# Shaping an antibody against a G39P helicase inhibitor domain

The target is a Bacillaceae protein containing the N-terminal domain of the replicative helicase inhibitor G39P. The site is a largely helical surface that mixes charged and hydrophobic side chains, and the binder is an antibody Fv.

Target sequence: MNKKEIYTLMVLIEAYYEKFQFDQYKLDSWHVVLRKYSFERAHENLLEFVAHSPNPPKISDLFNNSSGGRYIPRIYEIDMTAGED

Starting design: VH: DVQLQESGPSLVKPSQTLSLTCSVTGDSITSDDWSWIRKFPGNRLEYMGYVTSDGETYYNPSLKSRISITRDTSKNQYYLDLNSVTTEDTATYYCANANGAYWGQGTLVTVSA VL: DIVLTQSPATLSVTPGNSVSLSCRASQSVGAVLHWYQQKSHESPRLLIKAAKIRLSGIPSRFSGSGSGTDFTLSINSVETEDFGMYFCQQLGYTNDTFGGGTKLEIK

Backbone model:
Amino acid sequence: MNKKEIYTLMVLIEAYYEKFQFDQYKLDSWHVVLRKYSFERAHENLLEFVAHSPNPPKISDLFNNSSGGRYIPRIYEIDMTAGED
Amino acid sequence: DVQLQESGPSLVKPSQTLSLTCSVTGDSITSDDWSWIRKFPGNRLEYMGYVTSDGETYYNPSLKSRISITRDTSKNQYYLDLNSVTTEDTATYYCANANGAYWGQGTLVTVSA
Amino acid sequence: DIVLTQSPATLSVTPGNSVSLSCRASQSVGAVLHWYQQKSHESPRLLIKAAKIRLSGIPSRFSGSGSGTDFTLSINSVETEDFGMYFCQQLGYTNDTFGGGTKLEIK
Repeated sequence: MNKKEIYTLMVLIEAYYEKFQFDQYKLDSWHVVLRKYSFERAHENLLEFVAHSPNPPKISDLFNNSSGGRYIPRIYEIDMTAGED
Repeated sequence: DVQLQESGPSLVKPSQTLSLTCSVTGDSITSDDWSWIRKFPGNRLEYMGYVTSDGETYYNPSLKSRISITRDTSKNQYYLDLNSVTTEDTATYYCANANGAYWGQGTLVTVSA
Repeated sequence: DIVLTQSPATLSVTPGNSVSLSCRASQSVGAVLHWYQQKSHESPRLLIKAAKIRLSGIPSRFSGSGSGTDFTLSINSVETEDFGMYFCQQLGYTNDTFGGGTKLEIK
């Protein structure tokens, strides 16, 4: 996903969850993780997630994760180091 | 504080290329996605397209054969080229970051013989 | 393409009265709908994101509602500074569209 697509995804999350807020810093942080993920897939995962959770998703909730043998994103790969990896 | 400023000719002849520059200050253009929007006479807005932080481009399908958005990261500028213009391309052109938080003042471009 | 139809095209109001502006989509947009204000000689200013979320610094007299295809911007007790154009925008993957606008003018 590019930053425009992540913005759209975050706006959708705000629409479902009043407590969810984001700024450019949070958007940029999500972009590091979600750069190579499909917007369409993340959107489908969000719609499935909102049916089951009263709380906003974390980044990991937007992937097909391992509770059924699905991919779990390696959050530490974004580790917040300055410009590495 | 991010600021955007459009520049370019105010008058373009039919069949020529309309070329505009957006100068960005207060942030690097490699840190965001950047768009062009235009407002026709009669107040209709059209989203034209955008360039990503990685330099990829996405265009409104209605313009895809005529539009090019490019950038020069060393000058912190991005550009609109619209080929083969007609009088129907007369509009106020805006540059903006892709999420609509920051807009330029807009520049009126008239296409007339 | 998703067509956004705004109504009325022009709305005349006496300051202090309240108004509602309509935006209707040709198909469901979920909640990814924004409201902009554009005053004369200014660029558009984002007021409401995601149909109902007011941006920081936007007066509380502005509120948004709706989902799916029918959306409303409400302005309670219109002030003289509120006159101008109002646009809705839907965010698509690669093809965003805008409504035709509503002009809010003094009666």

Every structure and outcome here is computed rather than measured, with each effect judged by comparing predicted interfaces. Binder residues carry H: for the heavy chain or L: for the light chain, and target residues have no prefix. Numbering runs sequentially along each chain.

## CDR-H3 and the light chain loops

What comes of phenylalanine in place of H:Asn99, which rests against Tyr7, together with leucine in place of L:Ala31, which grazes Ala15? Predicted affinity increases, and this variant becomes the current lead. H:Phe99 keeps Tyr7 and reaches Leu27, while L:Leu31 meets Thr8, Phe39 and His43. The larger side chains probably bury more hydrophobic surface, though neither can be credited alone.

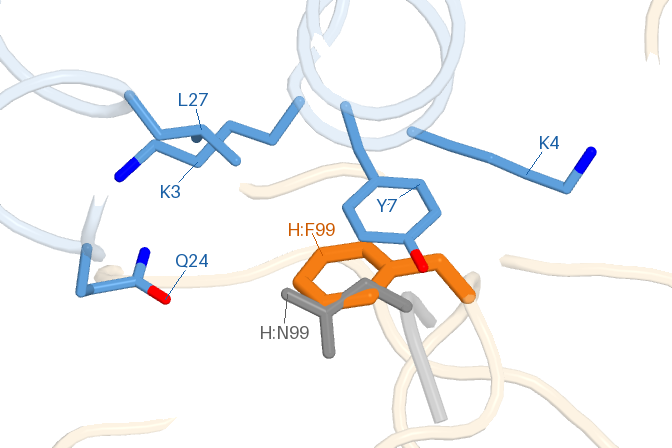
Phenylalanine (new, orange) in place of H:Asn99 (old, gray), with target residues including Tyr7 and Leu27 in blue. In every panel, a dashed line is a polar contact in that particular model; the text follows the consensus of the predictions, so the two can differ.

How about histidine in place of L:Lys52, which only brushes Ala15? The variant scores below the current lead and is dropped. Histidine settles against Ala15 and L:Leu91 picks up Tyr7, so the contacts do not explain the decline.

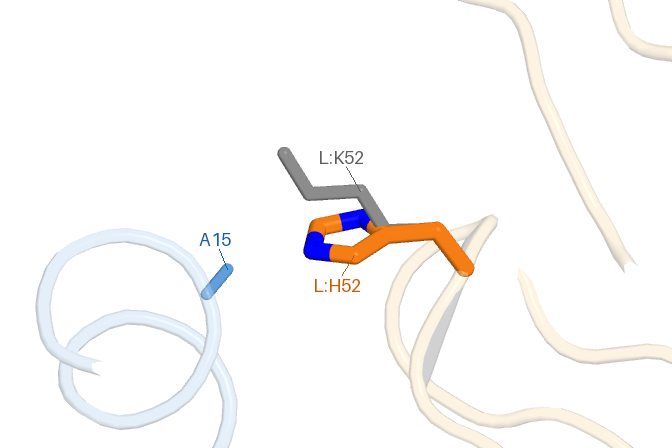
Histidine in place of L:Lys52 beside Ala15, with the old binder laid onto the new pose.

## Around Asn2 and Lys4

H:Tyr50 hydrogen-bonds to Asn2 and lies against both Asn2 and Lys4. What does arginine in its place do? Predicted affinity decreases sharply, so tyrosine stays. No reliable pose emerges, but losing the ring and adding a positive charge near Lys4 are both plausible costs.

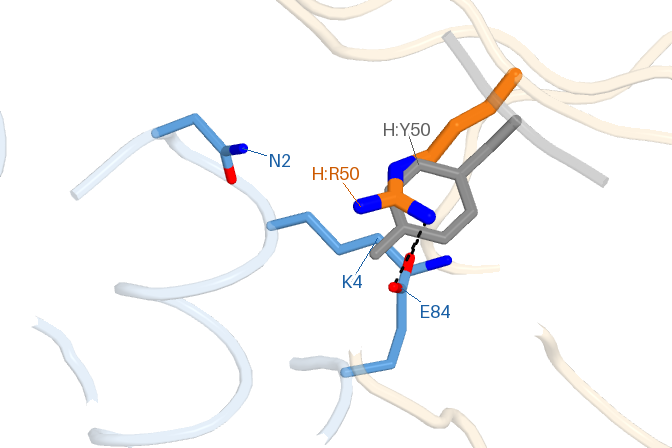
Arginine in place of H:Tyr50, shown with Asn2, Lys4 and Glu84.

And proline in place of L:Leu91, which lightly touches Lys4 and Thr8? This variant scores below the current lead. Proline keeps those faint contacts, and the light chain gains others at Val11 and Ala15, but H:Phe99 loses Leu27 and L:Tyr93 loses a hydrogen bond to His43. Proline's constrained backbone may reshape CDR-L3.

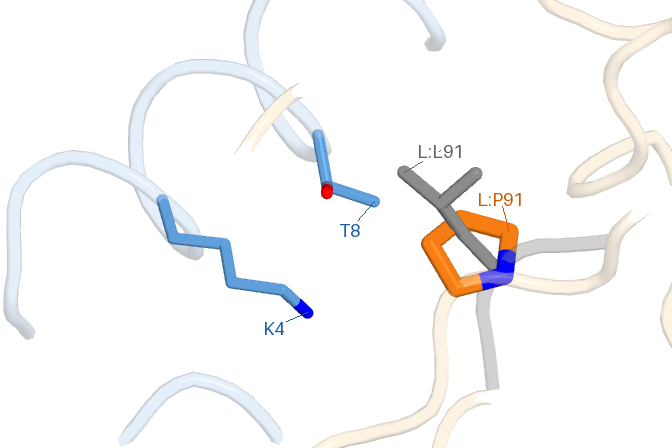
Proline in place of L:Leu91, near Lys4 and Thr8.

## The His43 rim and the first helix

What happens with glutamate in place of L:Gly30, a residue just within reach of His43? Predicted affinity increases, and the replacement joins the current lead. Glutamate also makes only glancing contact with His43, so no new interaction accounts for the gain. Longer-range electrostatics or a less flexible loop might contribute.

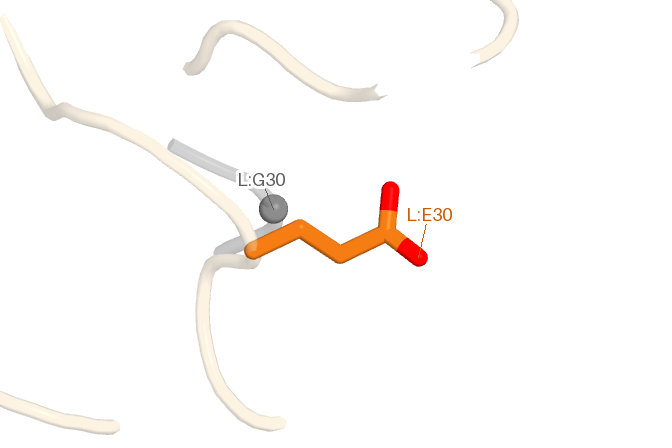
Glutamate in place of L:Gly30, with no target residue close enough to be drawn.

L:Val32 sits against Leu12, while L:Gly92 has no consistent partner. What follows from alanine in place of L:Val32 and leucine in place of L:Gly92? Predicted affinity is essentially unchanged, and neither is kept. L:Leu92 reaches Phe39 and His43, and L:Glu30 hydrogen-bonds to His43. However, alanine nearly lets go of Leu12, and L:Leu31 trades Thr8 and Phe39 for Ala15, so gains and losses seem to cancel.

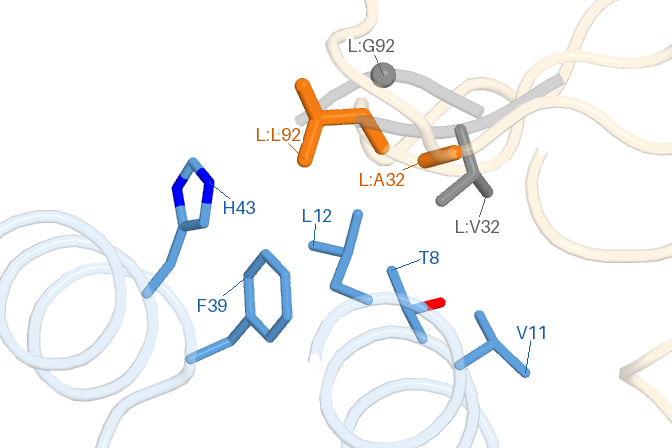
Leucine in place of L:Gly92 and alanine in place of L:Val32, with Leu12, Phe39 and His43.

Does anything change with valine in place of H:Ala101, which makes no lasting target contact, plus leucine in place of L:Ile53, which leans on Glu14 and Ala15? The variant scores about level with the current lead, which stays. Valine adds a contact with Tyr7 to no evident benefit, and leucine covers the same residues as isoleucine.

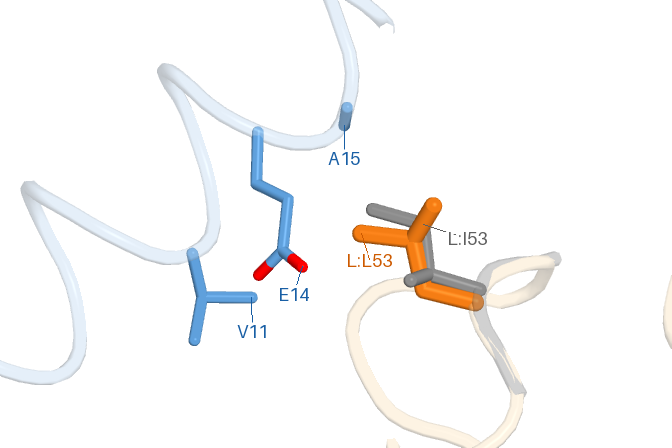
Leucine in place of L:Ile53 near Val11, Glu14 and Ala15, with the old binder laid onto the new pose.

H:Phe99 lies against Tyr7 and Leu27, and L:Glu30 skims His43. How does the design fare with serine in place of H:Phe99 and histidine in place of L:Glu30? Predicted affinity decreases, and the pair is set aside. Serine retains Tyr7 but not Leu27, histidine only skims His43, and H:Tyr47 loses Lys4. The missing ring, the missing charge or both could be responsible.

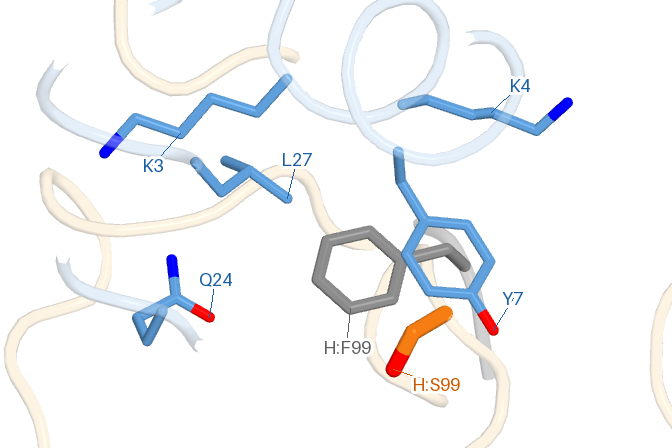
Serine in place of H:Phe99, with target residues including Tyr7 and Leu27.

## The surface from Asn2 to Glu14

What about phenylalanine in place of H:Tyr50, the hydrogen-bond partner of Asn2, along with arginine in place of L:Asp96, which forms a salt bridge with Lys4? The variant scores far below the current lead. The pose shifts, leaving phenylalanine against Lys3 and Lys4 and arginine scarcely touching Lys4 and Tyr7. H:Asp33 gains a salt bridge to Lys3 but ends up near the like-charged Asp28. Reversing the charge beside Lys4 is a likely cost, though the lost hydroxyl may matter too.

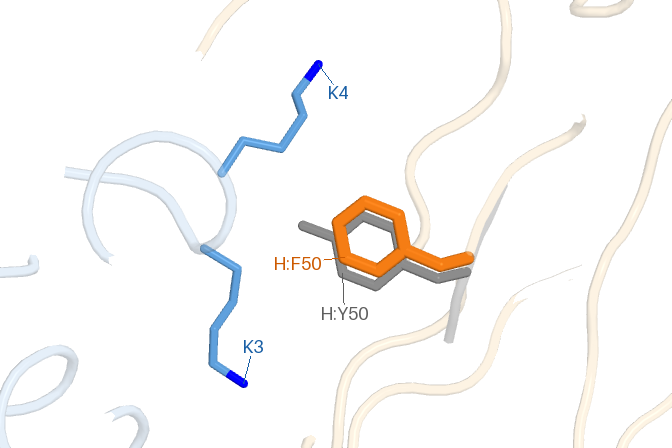
Phenylalanine in place of H:Tyr50 near Lys3 and Lys4, with the old binder laid onto the new pose.

What is the effect of glycine in place of L:Val32, which contacts Leu12, and asparagine in place of L:Asp96, the partner of Lys4? A large decrease in predicted affinity follows, and the binder cannot be placed with confidence. Asparagine has aspartate's shape without its charge, and glycine offers Leu12 no side chain, so either could be at fault.

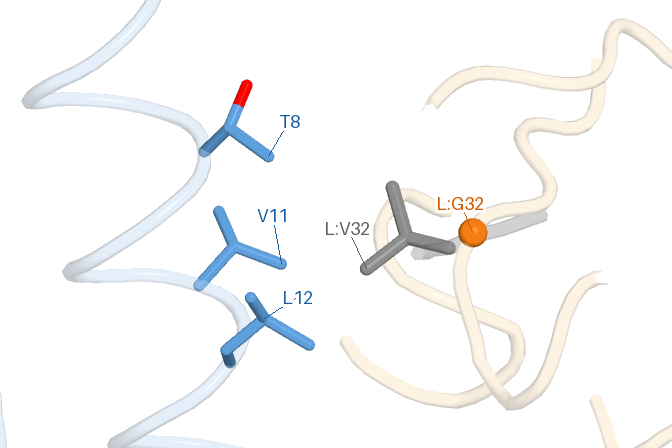
Glycine in place of L:Val32 near Thr8, Val11 and Leu12, with the variant laid onto the earlier pose.

The framework residue L:Lys49 rests on Val11 and forms a salt bridge with Glu14. What if glycine takes its place? Predicted affinity decreases steeply. The pose is uncertain, but glycine can supply neither interaction, which probably explains the result.

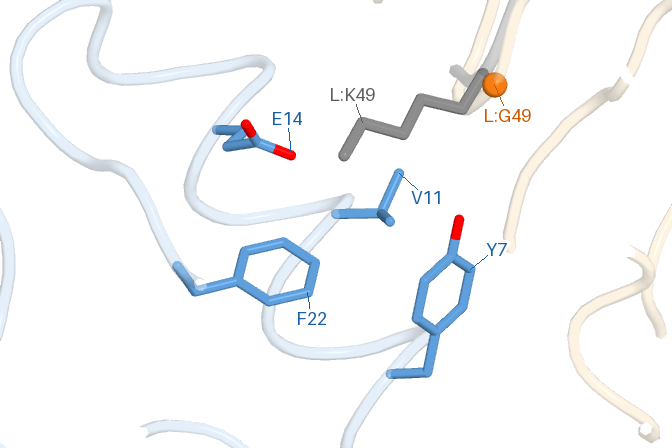
Glycine in place of L:Lys49 near Val11 and Glu14, with the variant laid onto the earlier pose.

H:Asp33 hydrogen-bonds to the backbone of Lys3 and Lys4, while L:Ile53 covers Glu14 and Ala15. Where do asparagine in place of H:Asp33 and arginine in place of L:Ile53 leave the design? It scores far below the current lead, without a dependable pose. A carboxylate suits the exposed backbone amides at the start of a helix, so neutralizing it may hurt, but the arginine could share the blame.

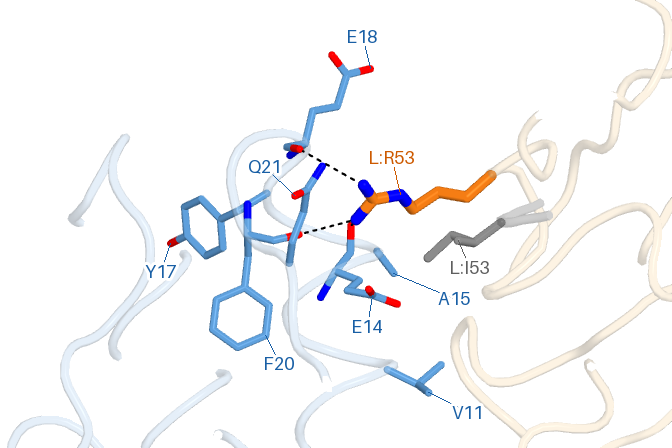
Arginine in place of L:Ile53, with target residues including Glu14, Ala15 and Glu18.

What results from phenylalanine in place of H:Ser31, whose backbone hydrogen-bonds to Lys3, with tyrosine in place of L:Lys49, the partner of Val11 and Glu14? Predicted affinity decreases greatly, and no trustworthy pose appears. Tyrosine cannot form the salt bridge, and either ring might crowd the interface.

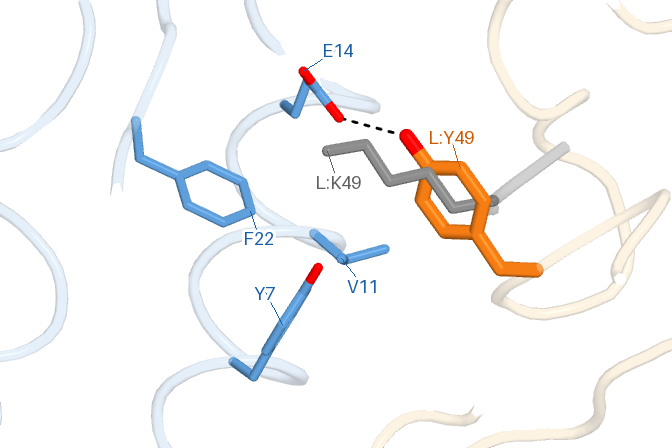
Tyrosine in place of L:Lys49, shown with Tyr7, Val11, Glu14 and Phe22.

How does threonine do in place of H:Tyr50, the ring against Asn2 and Lys4? This variant scores far below the current lead, and its pose is unresolved. Threonine has a hydroxyl too, but is probably too short to reach Asn2 or fill the ring's space.

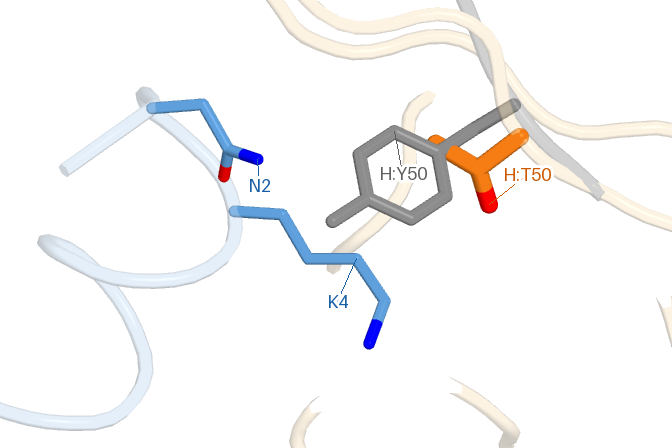
Threonine in place of H:Tyr50 near Asn2 and Lys4, with the variant laid onto the earlier pose.

What does arginine bring in place of L:Lys49, which touches Val11 and pairs with Glu14? Predicted affinity decreases by a wide margin. The salt bridge survives, but the pose shifts and arginine meets Phe22 instead of Val11, while L:Ile53 loses Ala15 and L:Leu91 loses Thr8. The position seems to need lysine's shape as well as its charge.

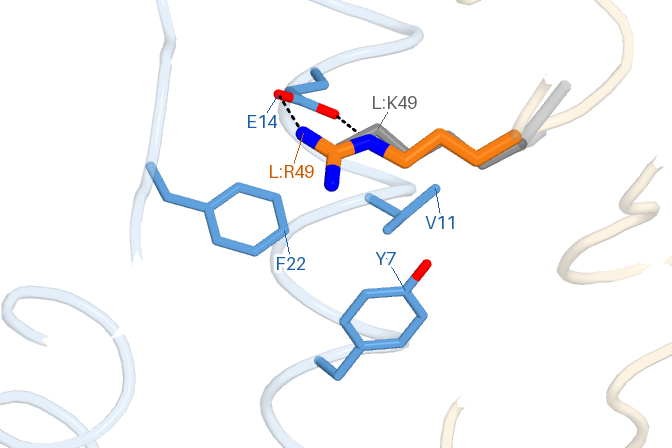
Arginine in place of L:Lys49, shown with Tyr7, Val11, Glu14 and Phe22.

And what of leucine in place of L:Ile53, the neighbor of Glu14 and Ala15, on its own? Predicted affinity holds roughly steady, and isoleucine is retained. Leucine touches the same residues, suggesting that either branching pattern fits.

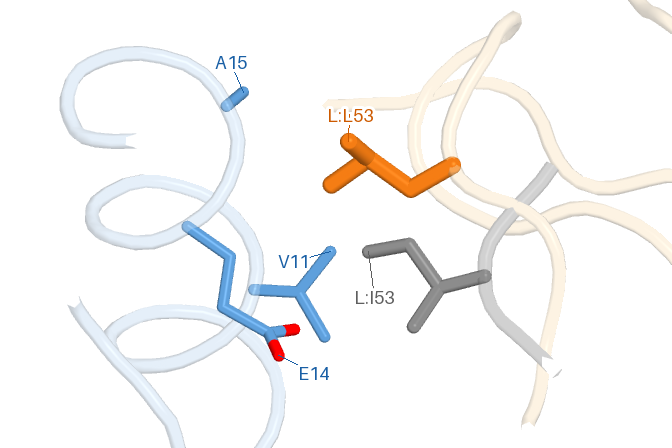
Leucine in place of L:Ile53, near Val11, Glu14 and Ala15.

## The interface as a whole

The best design carries phenylalanine in place of H:Asn99, leucine in place of L:Ala31 and glutamate in place of L:Gly30. It scores far above the start, and its interface is predicted with moderate confidence.

Final design: VH: DVQLQESGPSLVKPSQTLSLTCSVTGDSITSDDWSWIRKFPGNRLEYMGYVTSDGETYYNPSLKSRISITRDTSKNQYYLDLNSVTTEDTATYYCANAFGAYWGQGTLVTVSA VL: DIVLTQSPATLSVTPGNSVSLSCRASQSVELVLHWYQQKSHESPRLLIKAAKIRLSGIPSRFSGSGSGTDFTLSINSVETEDFGMYFCQQLGYTNDTFGGGTKLEIK

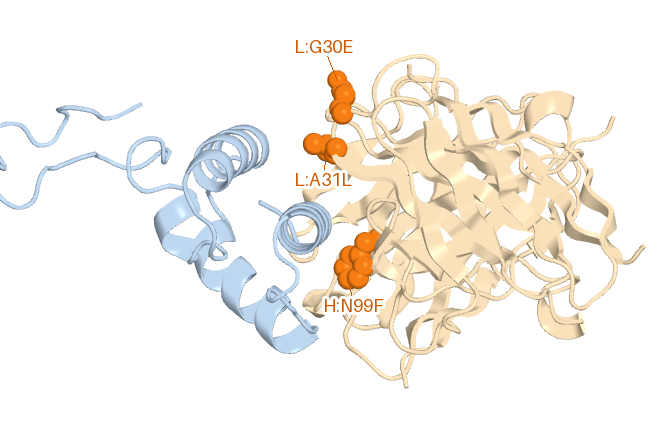
The final complex, with the target pale blue, the binder pale orange and the side chains that differ from the start as orange spheres.

The predictions favor closely fitted polar anchors with hydrophobic coverage around them. The clearest anchors are H:Tyr50 against Asn2 and Lys4, and L:Lys49 against Val11 and Glu14. The acids H:Asp33 and L:Asp96 also look worth keeping near Lys3 and Lys4, although each is only ever replaced alongside another residue.

Larger hydrophobic side chains are favored as a pair, with H:Phe99 over Tyr7 and Leu27, and L:Leu31 over Thr8, Phe39 and His43. L:Glu30 helps at the rim for unclear reasons, and L:Ile53 can equally be leucine.

The predictions argue against shrinking H:Tyr50 or making it arginine, replacing L:Lys49 even with arginine, and putting proline in place of L:Leu91 or histidine in place of L:Lys52. An added contact alone does not ensure higher predicted affinity, so they favor extending the hydrophobic surface only where existing contacts largely survive.